An arginine stands out on this target, a positive charge on a helix otherwise rich in leucine, isoleucine and valine. The target is Protein SAR DEFICIENT 1-like from cotton (Gossypium), possibly just one domain of it.

Target sequence: MTEAFVVKDHYGELYKKHHPPMLGDEVWWLEKIGKDGAFHKKLAYEEVNTVQDFLKMLVVDPPKLRNILGPGMSEKMWDVTIKHAKTCVMGNKYYIFQGTNYRIFLNPICQLVKAEINGTTYPIQTLSSINRVLVLILNLMSTQSIMQ

Starting binder, 94 residues: NPKEELARQVKEAIDRVLDELADRLLRIAQSGKSYKRKVEEFIEAIEDAIERFEDILEFAESQGLPKSAQLVTIVIIILEVELGRLEKPLAALQ

Predicted structure:
């Protein structure tokens, strides 16, 4: 009996997950993703190393993220993992894009948080469908560094 | 309520155009094309979507749906900001 029985209380402290997780946390701090376990290795192969990476892919291509984790992750485990990841602290940082009569606020995973138009602030909960577009553009621009 | 139904239809149209745009961008991103070509195709896809949103905006305005028109305007502004960000790297590739 190498590890299985001792795990719940002592091992829980050794692998106590962050609640909430931080964007820079390695992805194995998420529930159901064990350090050096199968899910961690599968994510690492796809360059999903941080909670930020995980959340960006969850926004852009949820089916791809689900496929990376594979059939070894049950639907219950999947629901737990993504619910935990969604509690991630975004902090007070915004990326702000502005023109003469508007300001657009994005969080660190390129989700629209709010827009200010002609001095009025609009919470953009009803535009969640734009998030996939924004993350795809961010991902493309972040991979460009070798164009010179 | 007829205006509530029209506003719901505008919201559905916004979501549809954004979903189709995201699917198109994902296909471009996953292609084996060069970075320069991917940026060019992203710009084309976004410009096409803006034209569709301009049609939706005209509809919302014609039907007296100021909240819906404002929502479409927000989407157009965001996409125009992203065009500006994409055009910067493209200009640098000369």
């Amino acid at each position: 009996m190498t590890e299985a029985f001792v795990v719940k209380d002592h091992y829980g402290e050794l692998y106590k997950k962050h609640h909430p997780p931080m964007l820079g946390d390695e992805v194995w701090w998420l529930e159901k993703i064990g350090k050096d376990g199968a899910f961690h290795k599968k994510l690492a192969y796809e360059e999903v190393n941080t909670v930020q990476d995980f959340l960006k892919m969850l926004v852009v291509d949820p089916p791809k993220l689900r496929n990376i984790l594979g059939p070894g992750m049950s639907e219950k485990m999947w629901d737990v993992t993504i619910k935990h990841a969604k509690t991630c602290v975004m902090g007070n940082k915004y990326y702000i894009f502005q023109g003469t009569n508007y300001r657009i606020f994005l969080n660190p995973i390129c989700q629209l948080v709010k827009a200010e138009i002609n001095g009025t602030t609009y919470p953009i909960q009803t535009l969640s469908s734009i998030n996939r577009v924004l993350v795809l553009i961010l991902n493309l621009m972040s991979t460009q560094s070798i164009m010179q | 309520n007829p205006k509530e139904e029209l506003a719901r239809q505008v919201k559905e149209a916004i979501d549809r155009v954004l979903d189709e745009l995201a699917d198109r961008l994902l296909r471009i991103a996953q292609s084996g094309k060069s970075y320069k070509r991917k940026v060019e195709e992203f710009i084309e896809a976004i410009e096409d979507a803006i034209e569709r949103f301009e049609d939706i905006l005209e509809f919302a305005e014609s039907q007296g749906l100021p909240k819906s028109a404002q929502l479409v305007t927000i989407v157009i502004i965001i996409l125009e900001v992203e065009l500006g960000r994409l055009e910067k790297p493209l200009a640098a590739l000369q």

The binder's three helices cover that arginine, Arg132, its helix and some neighboring strands. Every structure and binding outcome here is computed, and none is measured.

## Position 26

Q: Is p.Leu26Gln tolerated without loss of predicted affinity?

A: Yes, with little change. On binder helix 1, glutamine keeps leucine's contact with target Leu136 and adds a hydrogen bond to Arg132, for no clear gain. The starting design remains the running best.

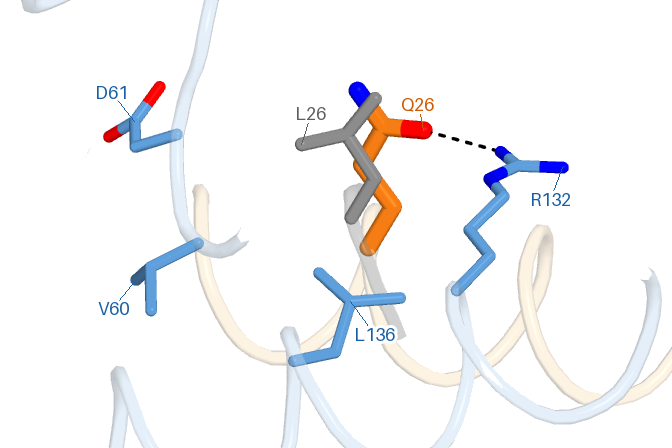
p.Leu26Gln near target Asp61, Arg132 and Leu136, with the old side chain gray, the new orange and target residues blue. These views use one predicted model apiece and draw its polar contacts as dashes; the discussion ignores those that don't recur across predictions.

## Positions 21, 25 and 42

Q: Should a variant with p.Leu21Tyr, p.Leu25Met and p.Phe42Lys bind better or worse?

A: Far worse, and the prediction finds no reliable placement. The original residues, on helices 1 and 2, cover target Val133, Leu136, Ile137 and Leu140. Burying lysine or crowding in tyrosine could spoil this greasy patch, but no single edit can be blamed.

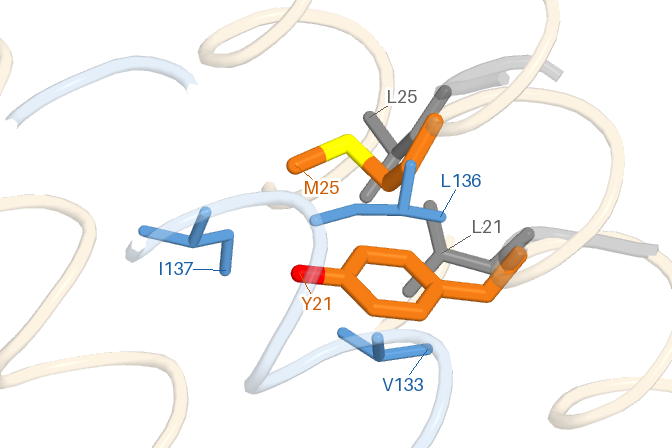
p.Leu21Tyr and p.Leu25Met overlaid on the earlier pose, near target Val133, Leu136 and Ile137.

## Position 19

Q: Does p.Asp19His disrupt the modelled association?

A: No, it is essentially unaffected. Either side chain on helix 1 only grazes target Ser129 and Arg132. The edit is left behind.

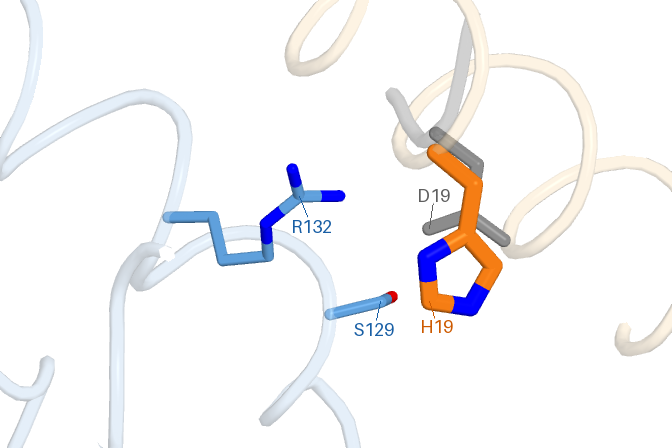
p.Asp19His beside target Ser129 and Arg132.

## Positions 70 and 71

Q: Are p.Gln70Leu and p.Leu71Lys tolerated together?

A: Yes, predicted affinity holds about level. These helix 3 positions lose their contacts with target Tyr122 and Leu127, while binder Asp19 replaces Asp15 in hydrogen bonding to Ser129. This edge seems adaptable, but neither edit is kept.

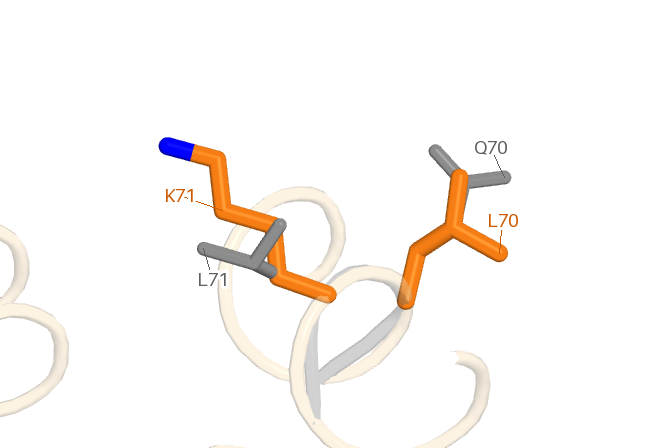
p.Gln70Leu and p.Leu71Lys, with the old binder overlaid on the new pose and no target residue close enough to draw.

## Positions 23 and 93

Q: Is a variant with p.Asp23Glu and p.Leu93Ile worth ordering over the running best?

A: Predicted binding is about the same. Glutamate preserves helix 1's salt bridge to target Arg132, and neither residue at 93, on helix 3, makes lasting contact. The running best stands.

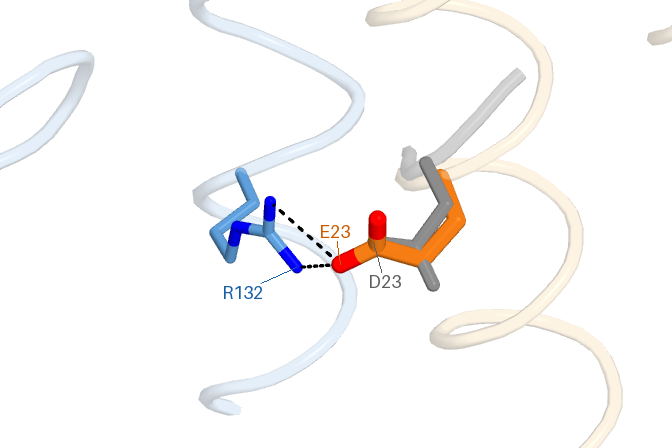
p.Asp23Glu beside target Arg132.

## Position 82

Q: Does p.Glu82Leu disrupt association?

A: No, the prediction improves. Glutamate on helix 3 lies against target Leu134 and Ile137, an oily setting for a charge. Leucine packs against Ile137 and Phe97, probably sparing the cost of burying a carboxylate. This becomes the running best.

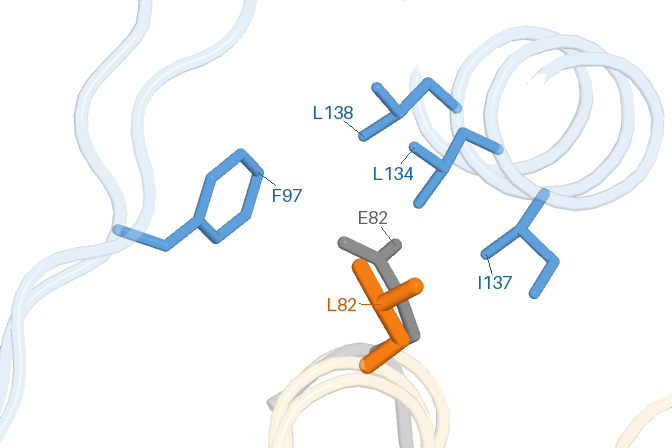
p.Glu82Leu among target Phe97, Leu134, Ile137 and Leu138.

## Position 74

Q: Is p.Ile74Val tolerated?

A: Yes, with predicted affinity nearly unchanged. The shorter helix 3 side chain loses target Ile124 but retains Ile117 and Tyr122, which apparently suffice. The running best stays.

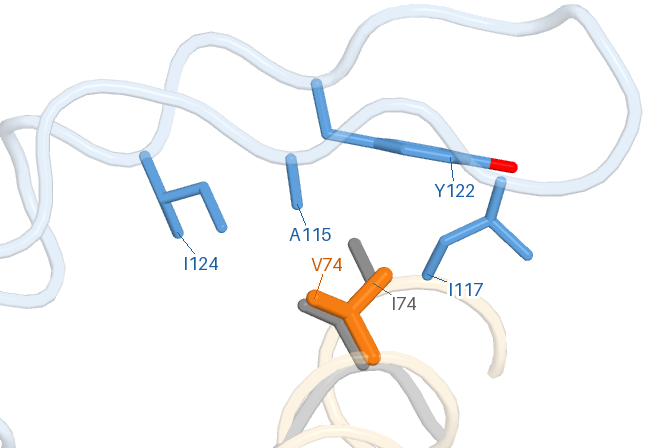
p.Ile74Val near target Ile117, Tyr122 and Ile124.

## Position 29

Q: Is the p.Ala29Glu variant expected to bind better or worse?

A: Neither. Both residues merely brush target Leu136 from helix 1, so the charge probably stays in water. The edit is not kept.

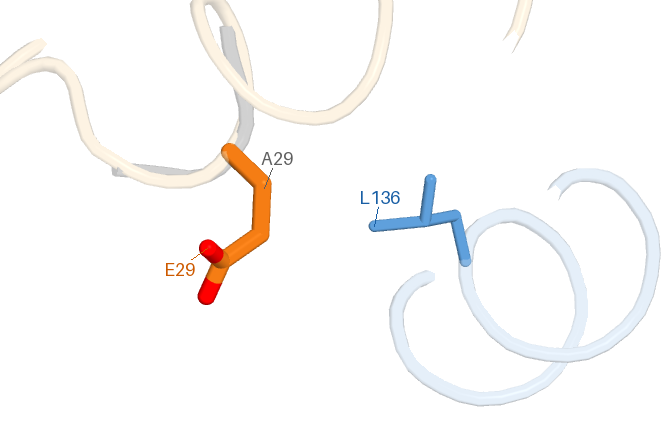
p.Ala29Glu beside target Leu136.

## Position 77

Q: Does p.Ile77Leu disrupt the computed association?

A: No, it hardly changes. Leucine on helix 3 keeps target Ile117 and also reaches Tyr102, but the two isomers seem to serve equally. Isoleucine stays.

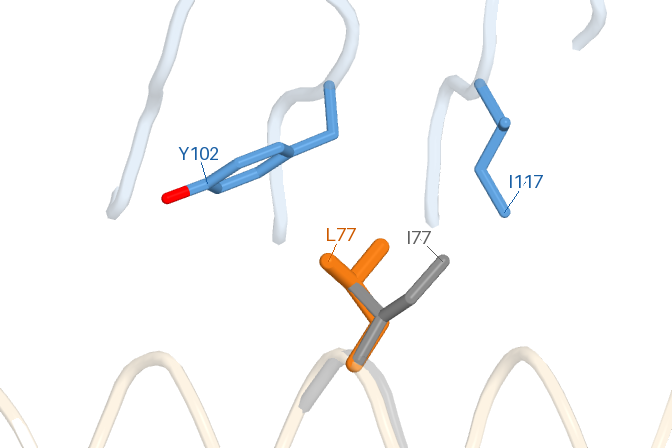
p.Ile77Leu beside target Tyr102 and Ile117.

## Positions 30, 74 and 89

Q: Are p.Gln30Glu, p.Ile74Val and p.Pro89Lys tolerated together?

A: Yes, and predicted affinity even improves. Where glutamine on helix 1 makes only glancing contact, Glu30 forms a salt bridge with target Lys64, despite the like charge of nearby Asp61. On helix 3, Lys89 packs against target Met141 and hydrogen bonds to its backbone, where the running best's proline has no stable contact. Val74 again gives up Ile124.

Since valine alone is neutral, the other edits are likelier contributors, though neither is isolated. All three carry forward.

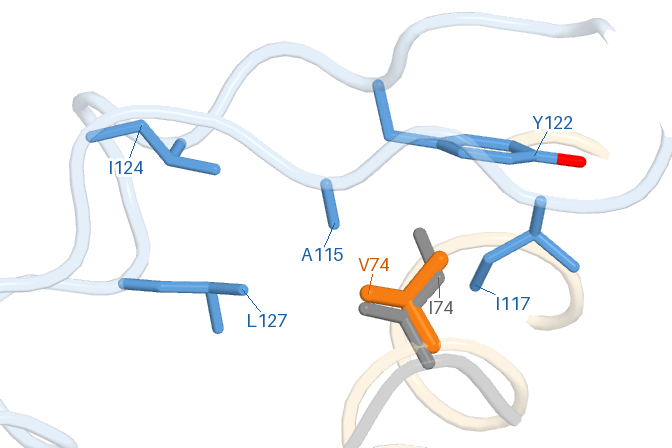
p.Ile74Val near target Ile117, Tyr122, Ile124 and Leu127.

## Positions 75 and 85

Q: Would a variant with p.Val75Phe and p.Arg85Ala be a better one to order?

A: No, predicted binding drops. On helix 3, phenylalanine packs against target Leu127, which valine only skims, and Ile130, but binder Leu71 loses Leu127. Alanine keeps target Met141 yet cannot reach Phe97 as arginine does. Crowding, lost coverage or both may be responsible, and neither edit is kept.

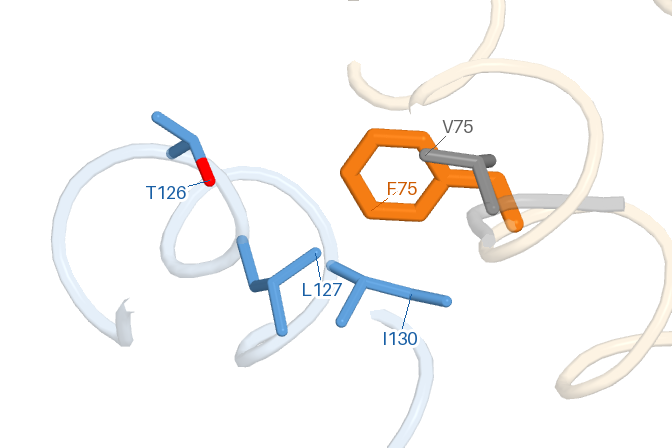
p.Val75Phe near target Thr126, Leu127 and Ile130.

## Positions 15, 25 and 70

Q: Do p.Asp15Ser, p.Leu25Lys and p.Gln70His disrupt association?

A: Yes, severely in the prediction, which yields no trustworthy pose. In the running best, Asp15 hydrogen bonds to target Ser129, Leu25 covers Leu136 and Ile137, and Gln70 rests on Tyr122. A charge in the hydrophobic patch is the natural suspect, though untested alone. All three are discarded.

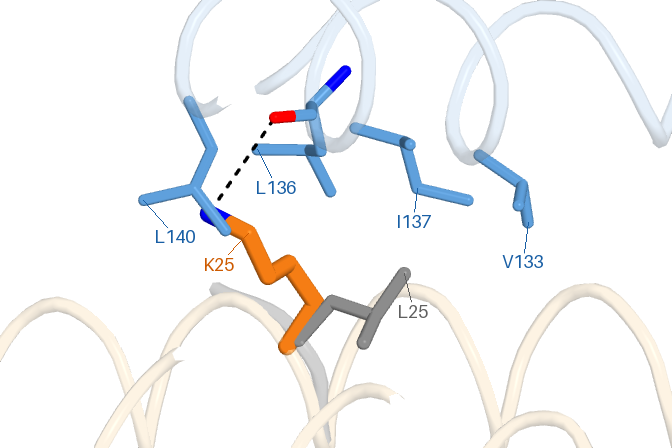
p.Leu25Lys near target Val133, Leu136, Ile137 and Leu140.

## Position 26 again

Q: Is p.Leu26Gln tolerated in the current running best?

A: Yes, predicted affinity stays about the same. Glutamine keeps leucine's packing against target Asp61 and Leu136 and adds hydrogen bonds to Asp61 and Arg132. Binder Lys89 meanwhile loses its bond to Met141. The edit is set aside.

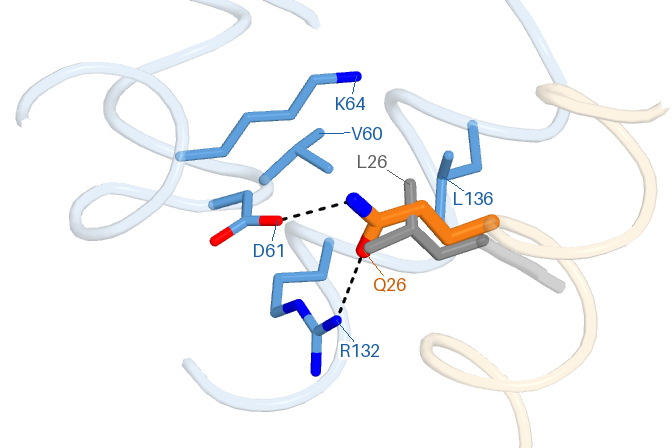
p.Leu26Gln among target Asp61, Lys64, Arg132 and Leu136.

## Positions 26 and 71

Q: Should a variant with p.Leu26Gln and p.Leu71Pro bind better or worse?

A: Better, by prediction. Gln26 again bonds to target Asp61 and Arg132, while Pro71 retains leucine's contact with Leu127. Glutamine alone is neutral, which points to proline or the pairing. The contacts don't explain the gain, though proline might stiffen the start of helix 3. Both edits join the running best.

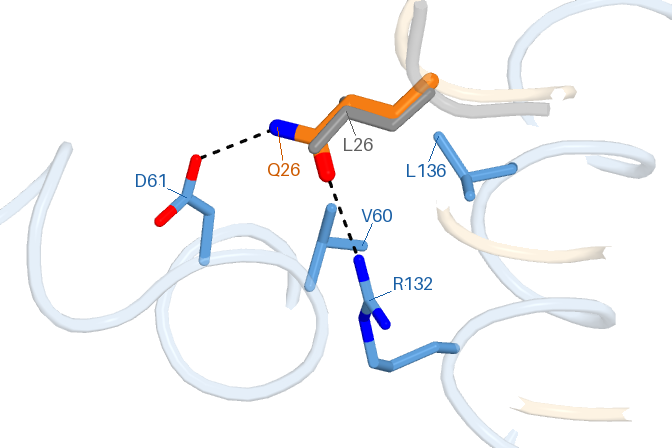
p.Leu26Gln near target Asp61, Arg132 and Leu136.

## Positions 82 and 85

Q: Do p.Leu82Thr and p.Arg85Ala disrupt association?

A: Yes, modelled binding weakens. The shorter side chains keep target Ile137 and Met141 respectively, but both lose Phe97. Uncovering that ring plausibly hurts, though the edits' shares are unknown. The running best is unchanged.

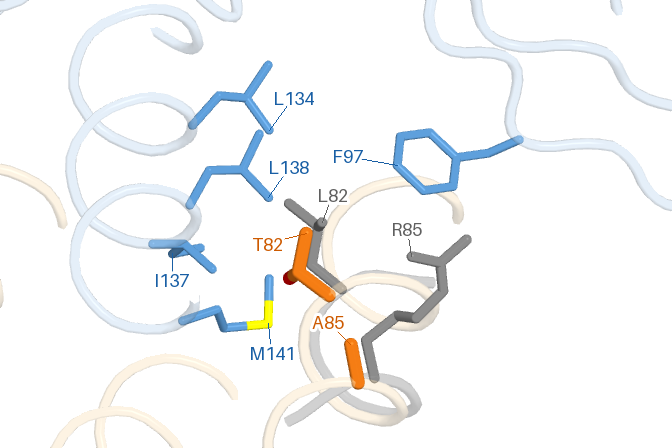
p.Leu82Thr and p.Arg85Ala near target Phe97, Ile137 and Met141.

## The resulting design

The overall best carries p.Leu26Gln, p.Gln30Glu, p.Leu71Pro, p.Ile74Val, p.Glu82Leu and p.Pro89Lys. It is predicted to bind far better than the start, with a confidently modelled interface.

Final sequence: NPKEELARQVKEAIDRVLDELADRLQRIAESGKSYKRKVEEFIEAIEDAIERFEDILEFAESQGLPKSAQPVTVVIIILEVLLGRLEKKLAALQ

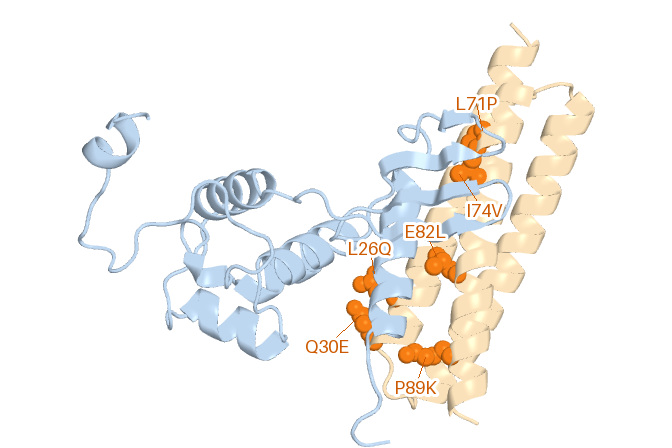
The final complex, with the target pale blue, the binder pale orange and changed side chains as orange spheres.

## What this target wants

The predictions favor a hydrophobic center. Binder Leu21, Leu25 and Phe42 cover the target helix from Val133 to Leu140, while Val74, Ile77, Ile78 and Val81 meet its strands. Leucine suits position 82 better than glutamate, and the long Arg85 helps it cover target Phe97.

Around the rim, the favored design has an acid at 23 for target Arg132, Glu30 for Lys64, Lys89 for the Met141 backbone, and Gln26 paired with Pro71. Positions 19 and 29 appear permissive, and extra hydrogen bonds do not guarantee a gain.

The predictions argue against charge at 82 and, on evidence from combined edits only, against lysine at 25 or 42, bulky rings at 21 or 75, and shortening the side chains that cover Phe97.